Student: A lone arginine borders a largely hydrophobic helical site on our target, 2-amino-thiazoline-4-carboxylic acid hydrolase from Alphaproteobacteria.

Target: MTPFERITTEVRAQIPLVRAMEAALGKQRAHALVRAALDQANRAIVAQRGALLDIPTLATEFAGFGEGVRYEFETLEETDTLLRNQVNHCDYAEFMEQIGARDLGELLICNGDFAMADELGLRLERTKTCMNGDGMCDFCYHVKSAAAPPSVSA

Starting minibinder: PPRIHPAIRPELTDEIVDAFMDFYREQVRKGEASPESGSAAAVELFEEVVDRAEDEAELADIVALLFDQLGIYLRNMGPGGEDEALRELSALR

The two are predicted to dock like this:
Amino acid sequence: MTPFERITTEVRAQIPLVRAMEAALGKQRAHALVRAALDQANRAIVAQRGALLDIPTLATEFAGFGEGVRYEFETLEETDTLLRNQVNHCDYAEFMEQIGARDLGELLICNGDFAMADELGLRLERTKTCMNGDGMCDFCYHVKSAAAPPSVSA
Amino acid sequence: PPRIHPAIRPELTDEIVDAFMDFYREQVRKGEASPESGSAAAVELFEEVVDRAEDEAELADIVALLFDQLGIYLRNMGPGGEDEALRELSALR
Repeated sequence: MTPFERITTEVRAQIPLVRAMEAALGKQRAHALVRAALDQANRAIVAQRGALLDIPTLATEFAGFGEGVRYEFETLEETDTLLRNQVNHCDYAEFMEQIGARDLGELLICNGDFAMADELGLRLERTKTCMNGDGMCDFCYHVKSAAAPPSVSA
Repeated sequence: PPRIHPAIRPELTDEIVDAFMDFYREQVRKGEASPESGSAAAVELFEEVVDRAEDEAELADIVALLFDQLGIYLRNMGPGGEDEALRELSALR
């Protein structure tokens, strides 16, 4: 099963639960609870790796999100401590649109990237997503080593 | 690890998880894939969860458990069962 197939299957199962929570609690409260639950779950999944992730390995595995689907990105910068990838097309965004739940796409898919990066010893900066309608995703990962100061603004 | 309150109410937590999983299975079995047709029952379930949770922290723990149990259900179907679970759950879209 590809990452896309697994994630979209989970999201399909999660949507009725989230919609029920929205109806019972209101969107703001429901989404806060869902975000916390998914952050906890995403941290637990990547913690099974048992090791932090370095930049060369991240760069290789980043392409894995696009296995079997259209996930177009370019690497703008890669050093031992930084990876800057720009995603120009994301089939996850198209999937959420097709099922009428794009409003939940950042909550159920994109926001998990922050918690997973943190657990793997990385700090993710990302301010734009295809999912949100920004036309691209601006991924910038930093190794969380506190002794390595940024030499150029990322 | 669970919040400080889950241990004092493990039977409530199991009851809620079982009710939620029964709801999912029944919706798939009936072929009621419409979010609107399934949402009224799910809303009633979540109103019960809200009524029975002691505070916001316990509510968050119950929600986290429900998402975790859904993930466990999908994984425990096994290789052949994963395809069947995918078909059942895709009917809920």

How are substitutions judged?

Tutor: Each step is compared with the parent, the best design so far. All structures and binding effects here are computed, not measured. Residues are the binder's unless marked as the target's.

Student: What about M21->I in helix 1, with G81->K and A91->E in helix 4?

Tutor: The modelled interface is about as good, so the parent stays. None of these positions steadily touches the target, before or after.

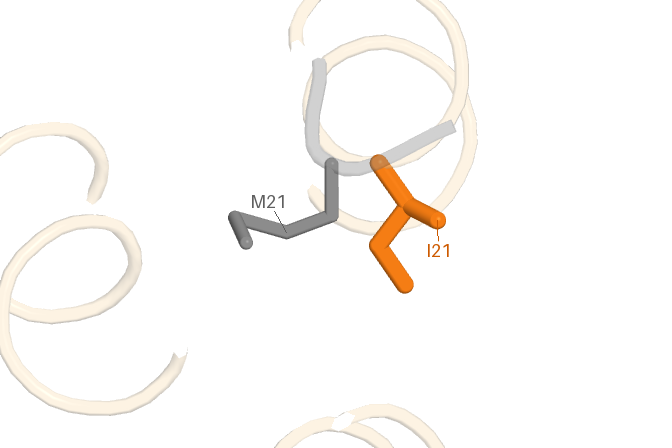
M21->I, with no target residue near enough to draw; close-ups show old side chains gray, new ones orange and target residues blue. Only one of the repeated predictions is pictured each time, with dashes for its possible hydrogen bonds; the text follows the consensus of the predictions, so the two can differ.

Student: And V50->T in helix 2, with L86->Y and L92->F in helix 4?

Tutor: Little change is expected, and they aren't kept. T50 still meets target L25, and position 92 stays unengaged. L86 grazes target T9, whereas Y86 hydrogen-bonds to target R12, without net benefit.

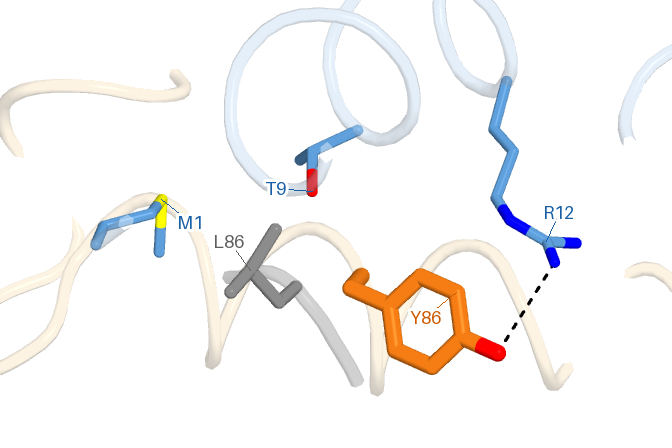
L86->Y beside target M1, T9 and R12.

Student: What do E56->Y, V63->N and F67->Y do in helix 3?

Tutor: They are expected to hurt badly, leaving no reliable binding arrangement. Removing E56's salt bridge to target R29 while adding polar groups against hydrophobic target M21, L33 and L38 is a plausible combined cause.

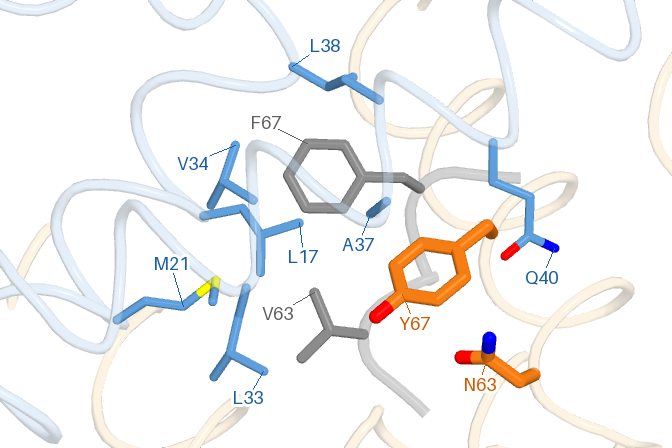
F67->Y and V63->N overlaid on the parent's pose, near target L17, M21, L33 and L38.

Student: Suppose helix 3 takes A64->M and L70->V, with R93->V at the tail?

Tutor: The modelled interface deteriorates. M64 reaches beyond target A37 to Q40, but the shorter V70 loses target Q14, and V63, F67 and L74 shed contacts. Position 93 stays unengaged. No single substitution can be blamed.

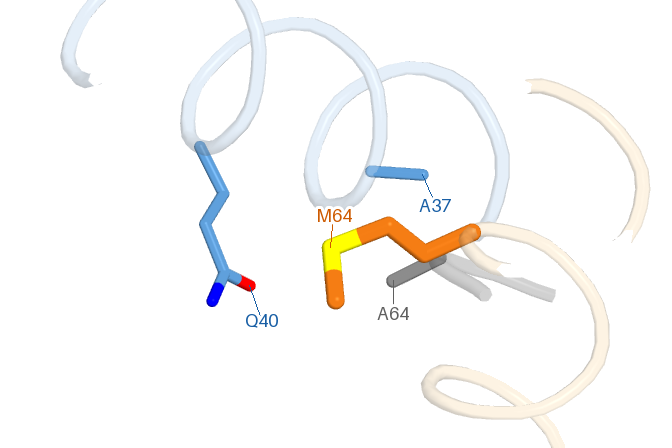
A64->M beside target A37 and Q40.

Student: How about A64->L, L86->F and R93->K?

Tutor: This set is expected to hurt. L64 adds target Q40 and A41, and F86 meets target R12, but the binder shifts, separating L70 from target Q14 and L74 from target E10. Bulk at 64 may displace helix 3.

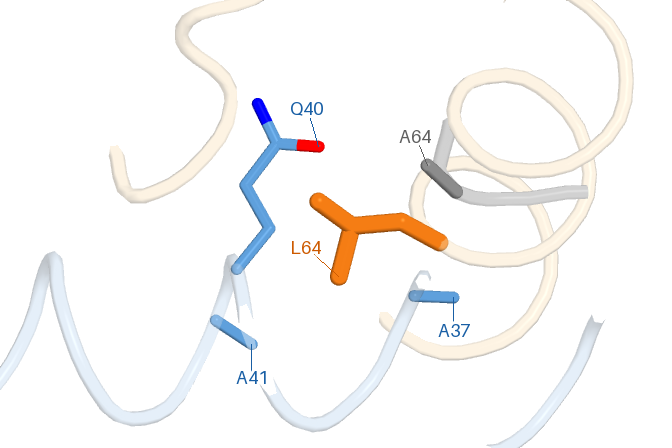
A64->L beside target A37, Q40 and A41.

Student: What of N76->L in helix 3, G78->A in the following loop and E84->R in helix 4?

Tutor: The modelled interface improves, making this the parent. Contacts don't explain why: none of the three steadily touches the target, and some packing against target L17 and A13 disappears.

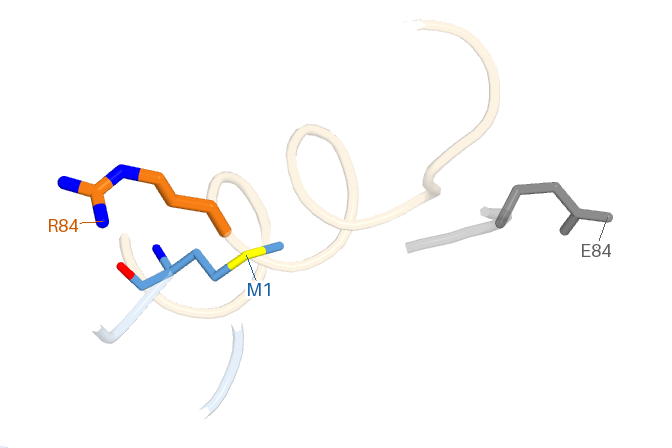
E84->R near target M1, with the old binder overlaid on the new pose.

Student: And K30->F in helix 1, F46->R in helix 2 and F67->Y?

Tutor: A large deterioration is predicted. F46 covers target M21, A24 and L25, while arginine retains only the alanine. Y67 keeps phenylalanine's partners, and F30 has none. Charge and a hydroxyl probably suit this greasy surface poorly, though their effects aren't separated.

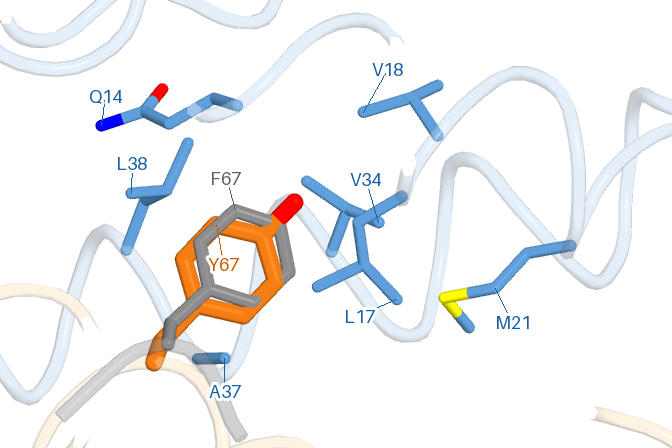
F67->Y among target Q14, L17, V34, A37 and L38.

Student: What does K30->R do alone?

Tutor: It is expected to hurt. Both side chains are positive and neither holds a target contact, so the cause is unclear.

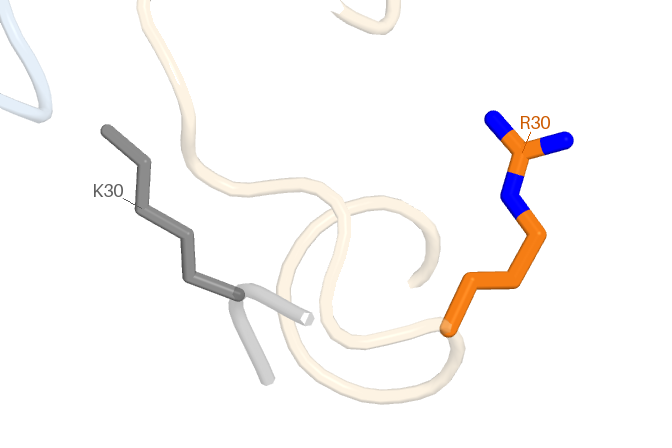
K30->R, with the old binder overlaid on the new pose and no target residue nearby.

Student: Take Q27->L in helix 1, L59->F in helix 3 and R84->G.

Tutor: The modelled interface deteriorates sharply. Q27 only brushes target P16, while L27 rests on it and target A13. F59 keeps target L33 and gains target L25, which V50 loses, suggesting crowding. G84 touches nothing but might loosen its helix.

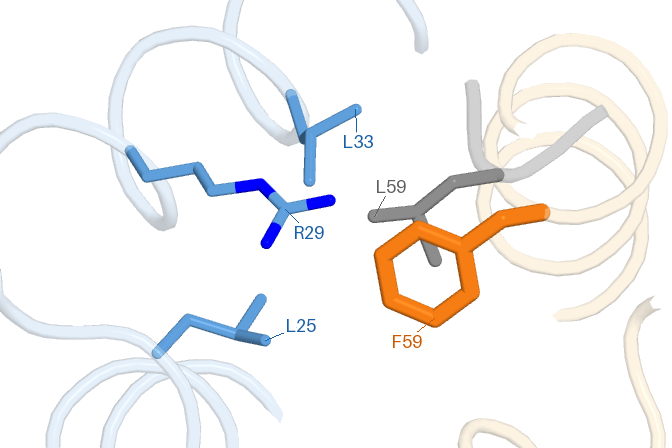
L59->F beside target L25, R29 and L33.

Student: And G81->K by itself?

Tutor: That is expected to hurt. Position 81 remains off the interface, yet the binder shifts, bringing R3 to target A44 and Y24 to target A13. Those gains don't explain the decline.

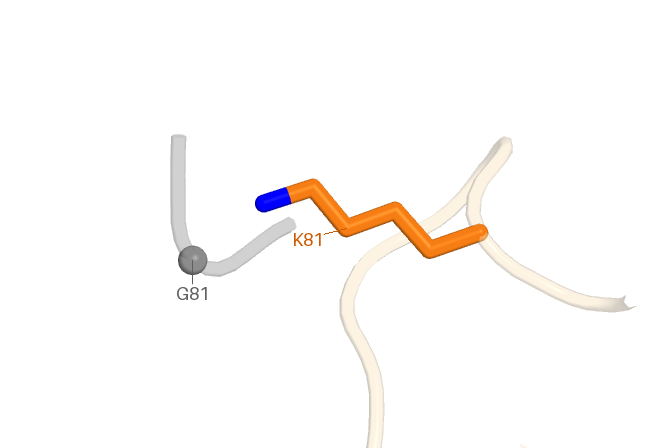
G81->K, with the old binder overlaid on the new pose and no target residue nearby.

Student: What happens with A19->K in helix 1?

Tutor: The modelled interface deteriorates, for no evident reason. Neither residue engages the target, though the binder moves and F20 regains target L17.

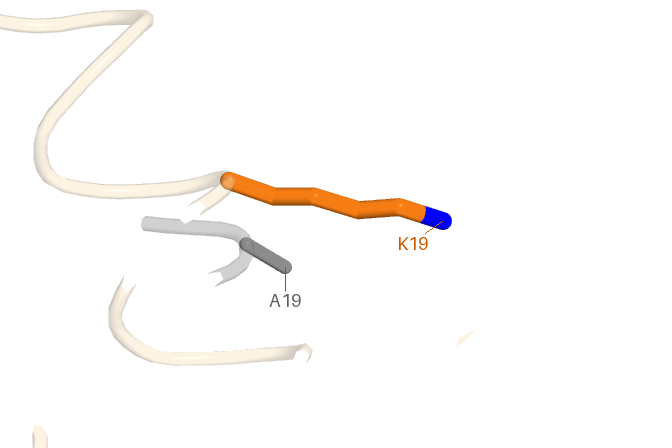
A19->K, with no target residue close enough to show.

Student: How does E47->V in helix 2 fare?

Tutor: It is expected to hurt. Glutamate lies against target A24, which valine scarcely reaches. Valine's weaker preference for helices may also matter.

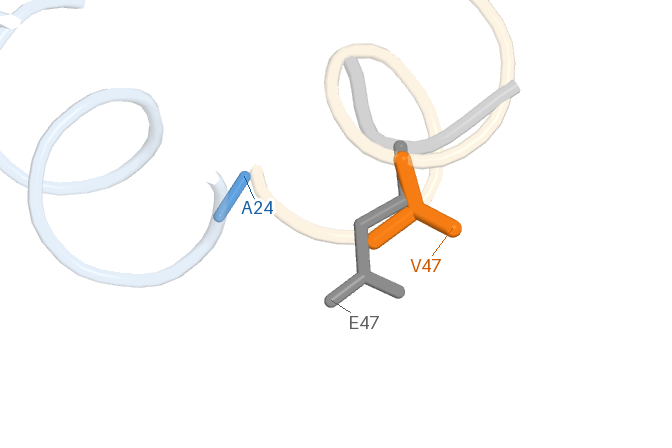
E47->V beside target A24.

Student: What about L70->F?

Tutor: The modelled interface deteriorates. The ring keeps target A13 and Q14 and adds target L17, but L74 slides from target A13 to target R6 and T9. Extra bulk may disturb its neighbour's fit.

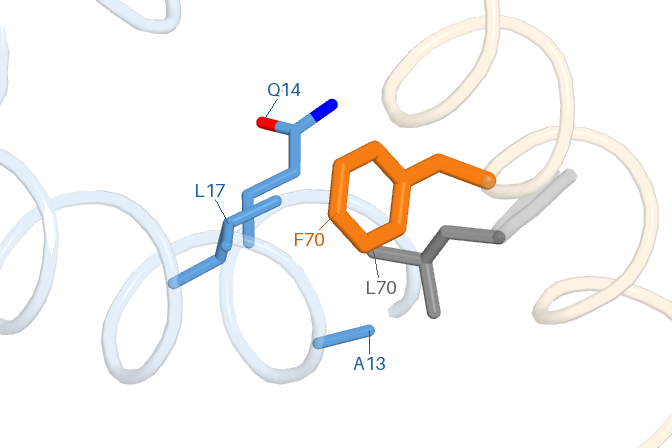
L70->F beside target A13, Q14 and L17.

Student: And K30->D, with L70->V and L74->F in helix 3?

Tutor: Together they are expected to hurt. V70 again loses target Q14, suggesting valine is too short, and F74 trades target E10 for target T9. A new salt bridge from R75 to target E10 doesn't rescue the combination.

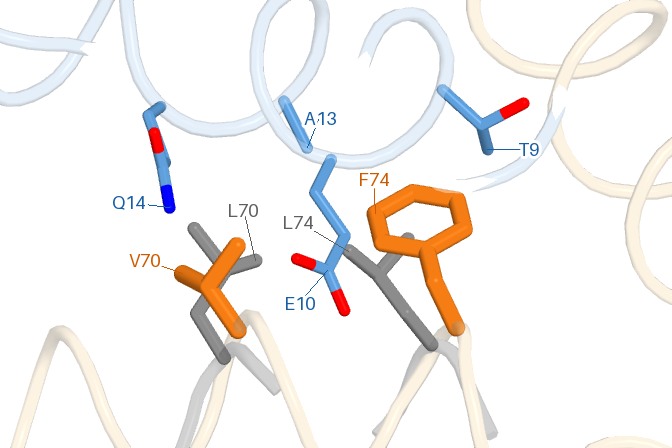
L74->F and L70->V beside target T9, E10, A13 and Q14.

Student: What does E88->K in helix 4 do?

Tutor: The modelled interface improves greatly, and this becomes the parent. Neither side chain steadily touches the target, but the binder resettles: I4 gains a backbone hydrogen bond to target Q40, and S39 hydrogen-bonds to target A13's backbone. Reversing the charge may favor this arrangement indirectly.

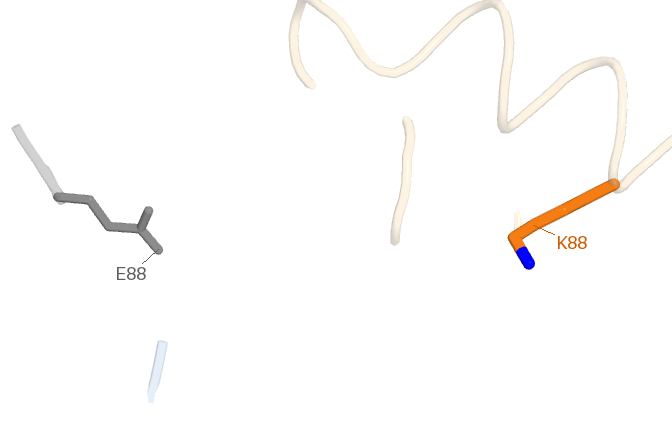
E88->K, with the old binder overlaid on the new pose and no target residue nearby.

Student: How about E56->M?

Tutor: It is expected to hurt severely. Methionine leans on target L33 but cannot replace the salt bridge to target R29. The binder shifts and both new hydrogen bonds vanish, suggesting that the charge pair anchors it.

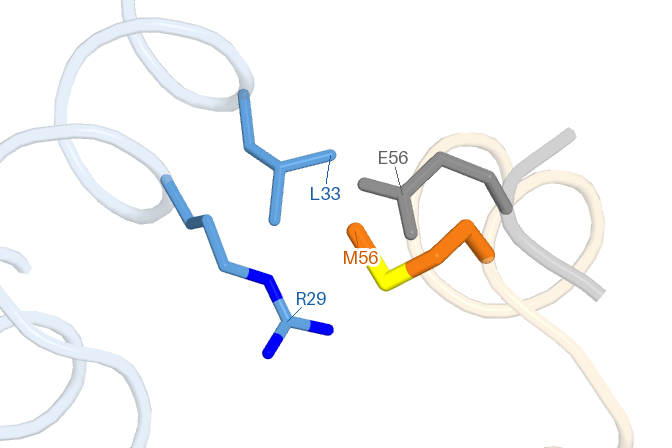
E56->M beside target R29 and L33.

Student: And L74->R?

Tutor: The modelled interface deteriorates greatly. Leucine's packing against target E10 and A13 gives way to a salt bridge with that glutamate. The binder moves, losing the I4 and S39 hydrogen bonds, so a snug fit seems more valuable here than charge pairing.

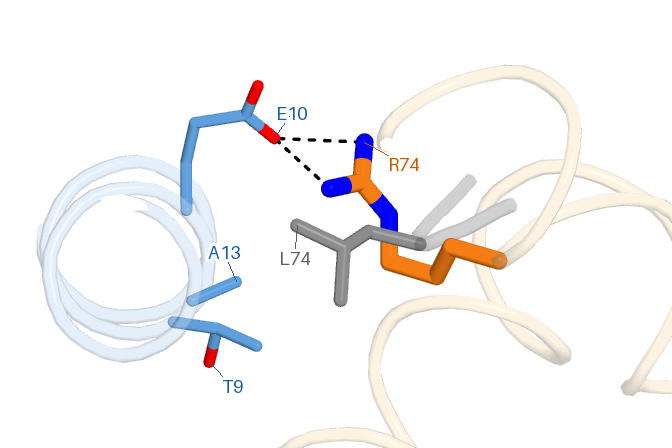
L74->R beside target T9, E10 and A13.

Student: What about R84->E?

Tutor: No real difference is predicted, so R84 stays. Neither residue holds a target contact, and this parent apparently doesn't depend on that arginine.

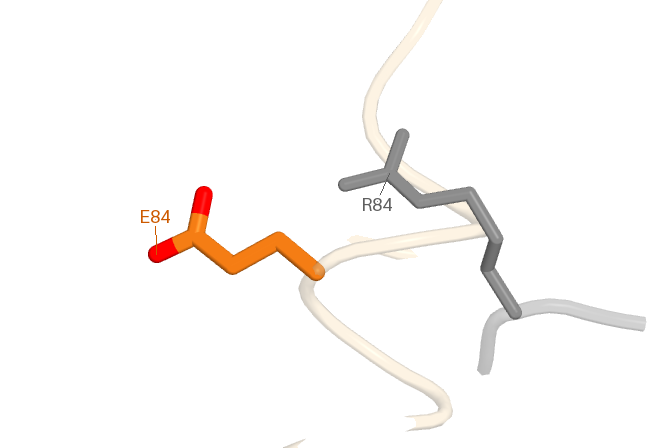
R84->E, with the old binder overlaid on the new pose and no target residue nearby.

Student: Which design is best overall?

Tutor: The one carrying N76->L, G78->A, E84->R and E88->K. Its interface is confidently modelled and predicted to be far better than the starting one.

Final sequence: PPRIHPAIRPELTDEIVDAFMDFYREQVRKGEASPESGSAAAVELFEEVVDRAEDEAELADIVALLFDQLGIYLRLMAPGGEDRALRKLSALR

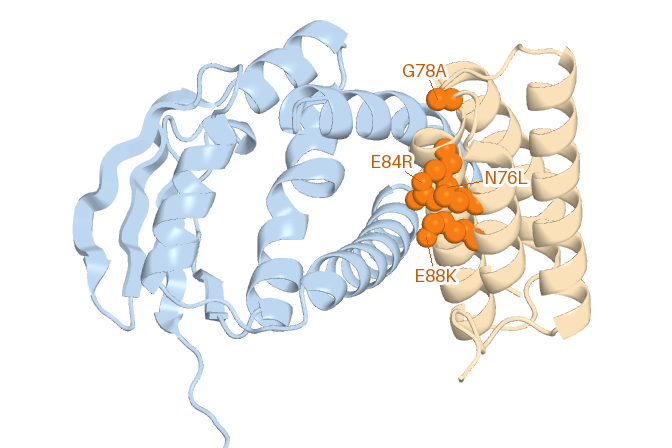
The final complex, with the target pale blue, the binder pale orange and side chains differing from the start as orange spheres.

Student: So what does this target want?

Tutor: The predictions favor a hydrophobic face on helices 2 and 3. V43, F46, V50, L59 and V63 cover the patch around target L17, M21, L25 and L33, while F67 nestles among target Q14, L17, V34 and L38. Around that core, they favor glutamate at 56 for target R29, leucines at 70 and 74, probably a small residue at 64, and hydrogen bonds from I4 and S39.

They disfavor polar replacements at 46, 63 and 67 and extra bulk at 59 and 64, although that evidence comes from combined substitutions. Adding contacts is no guarantee of progress: the predicted gains come from substitutions outside the contact face, notably lysine at 88, that leave the core side chains unchanged.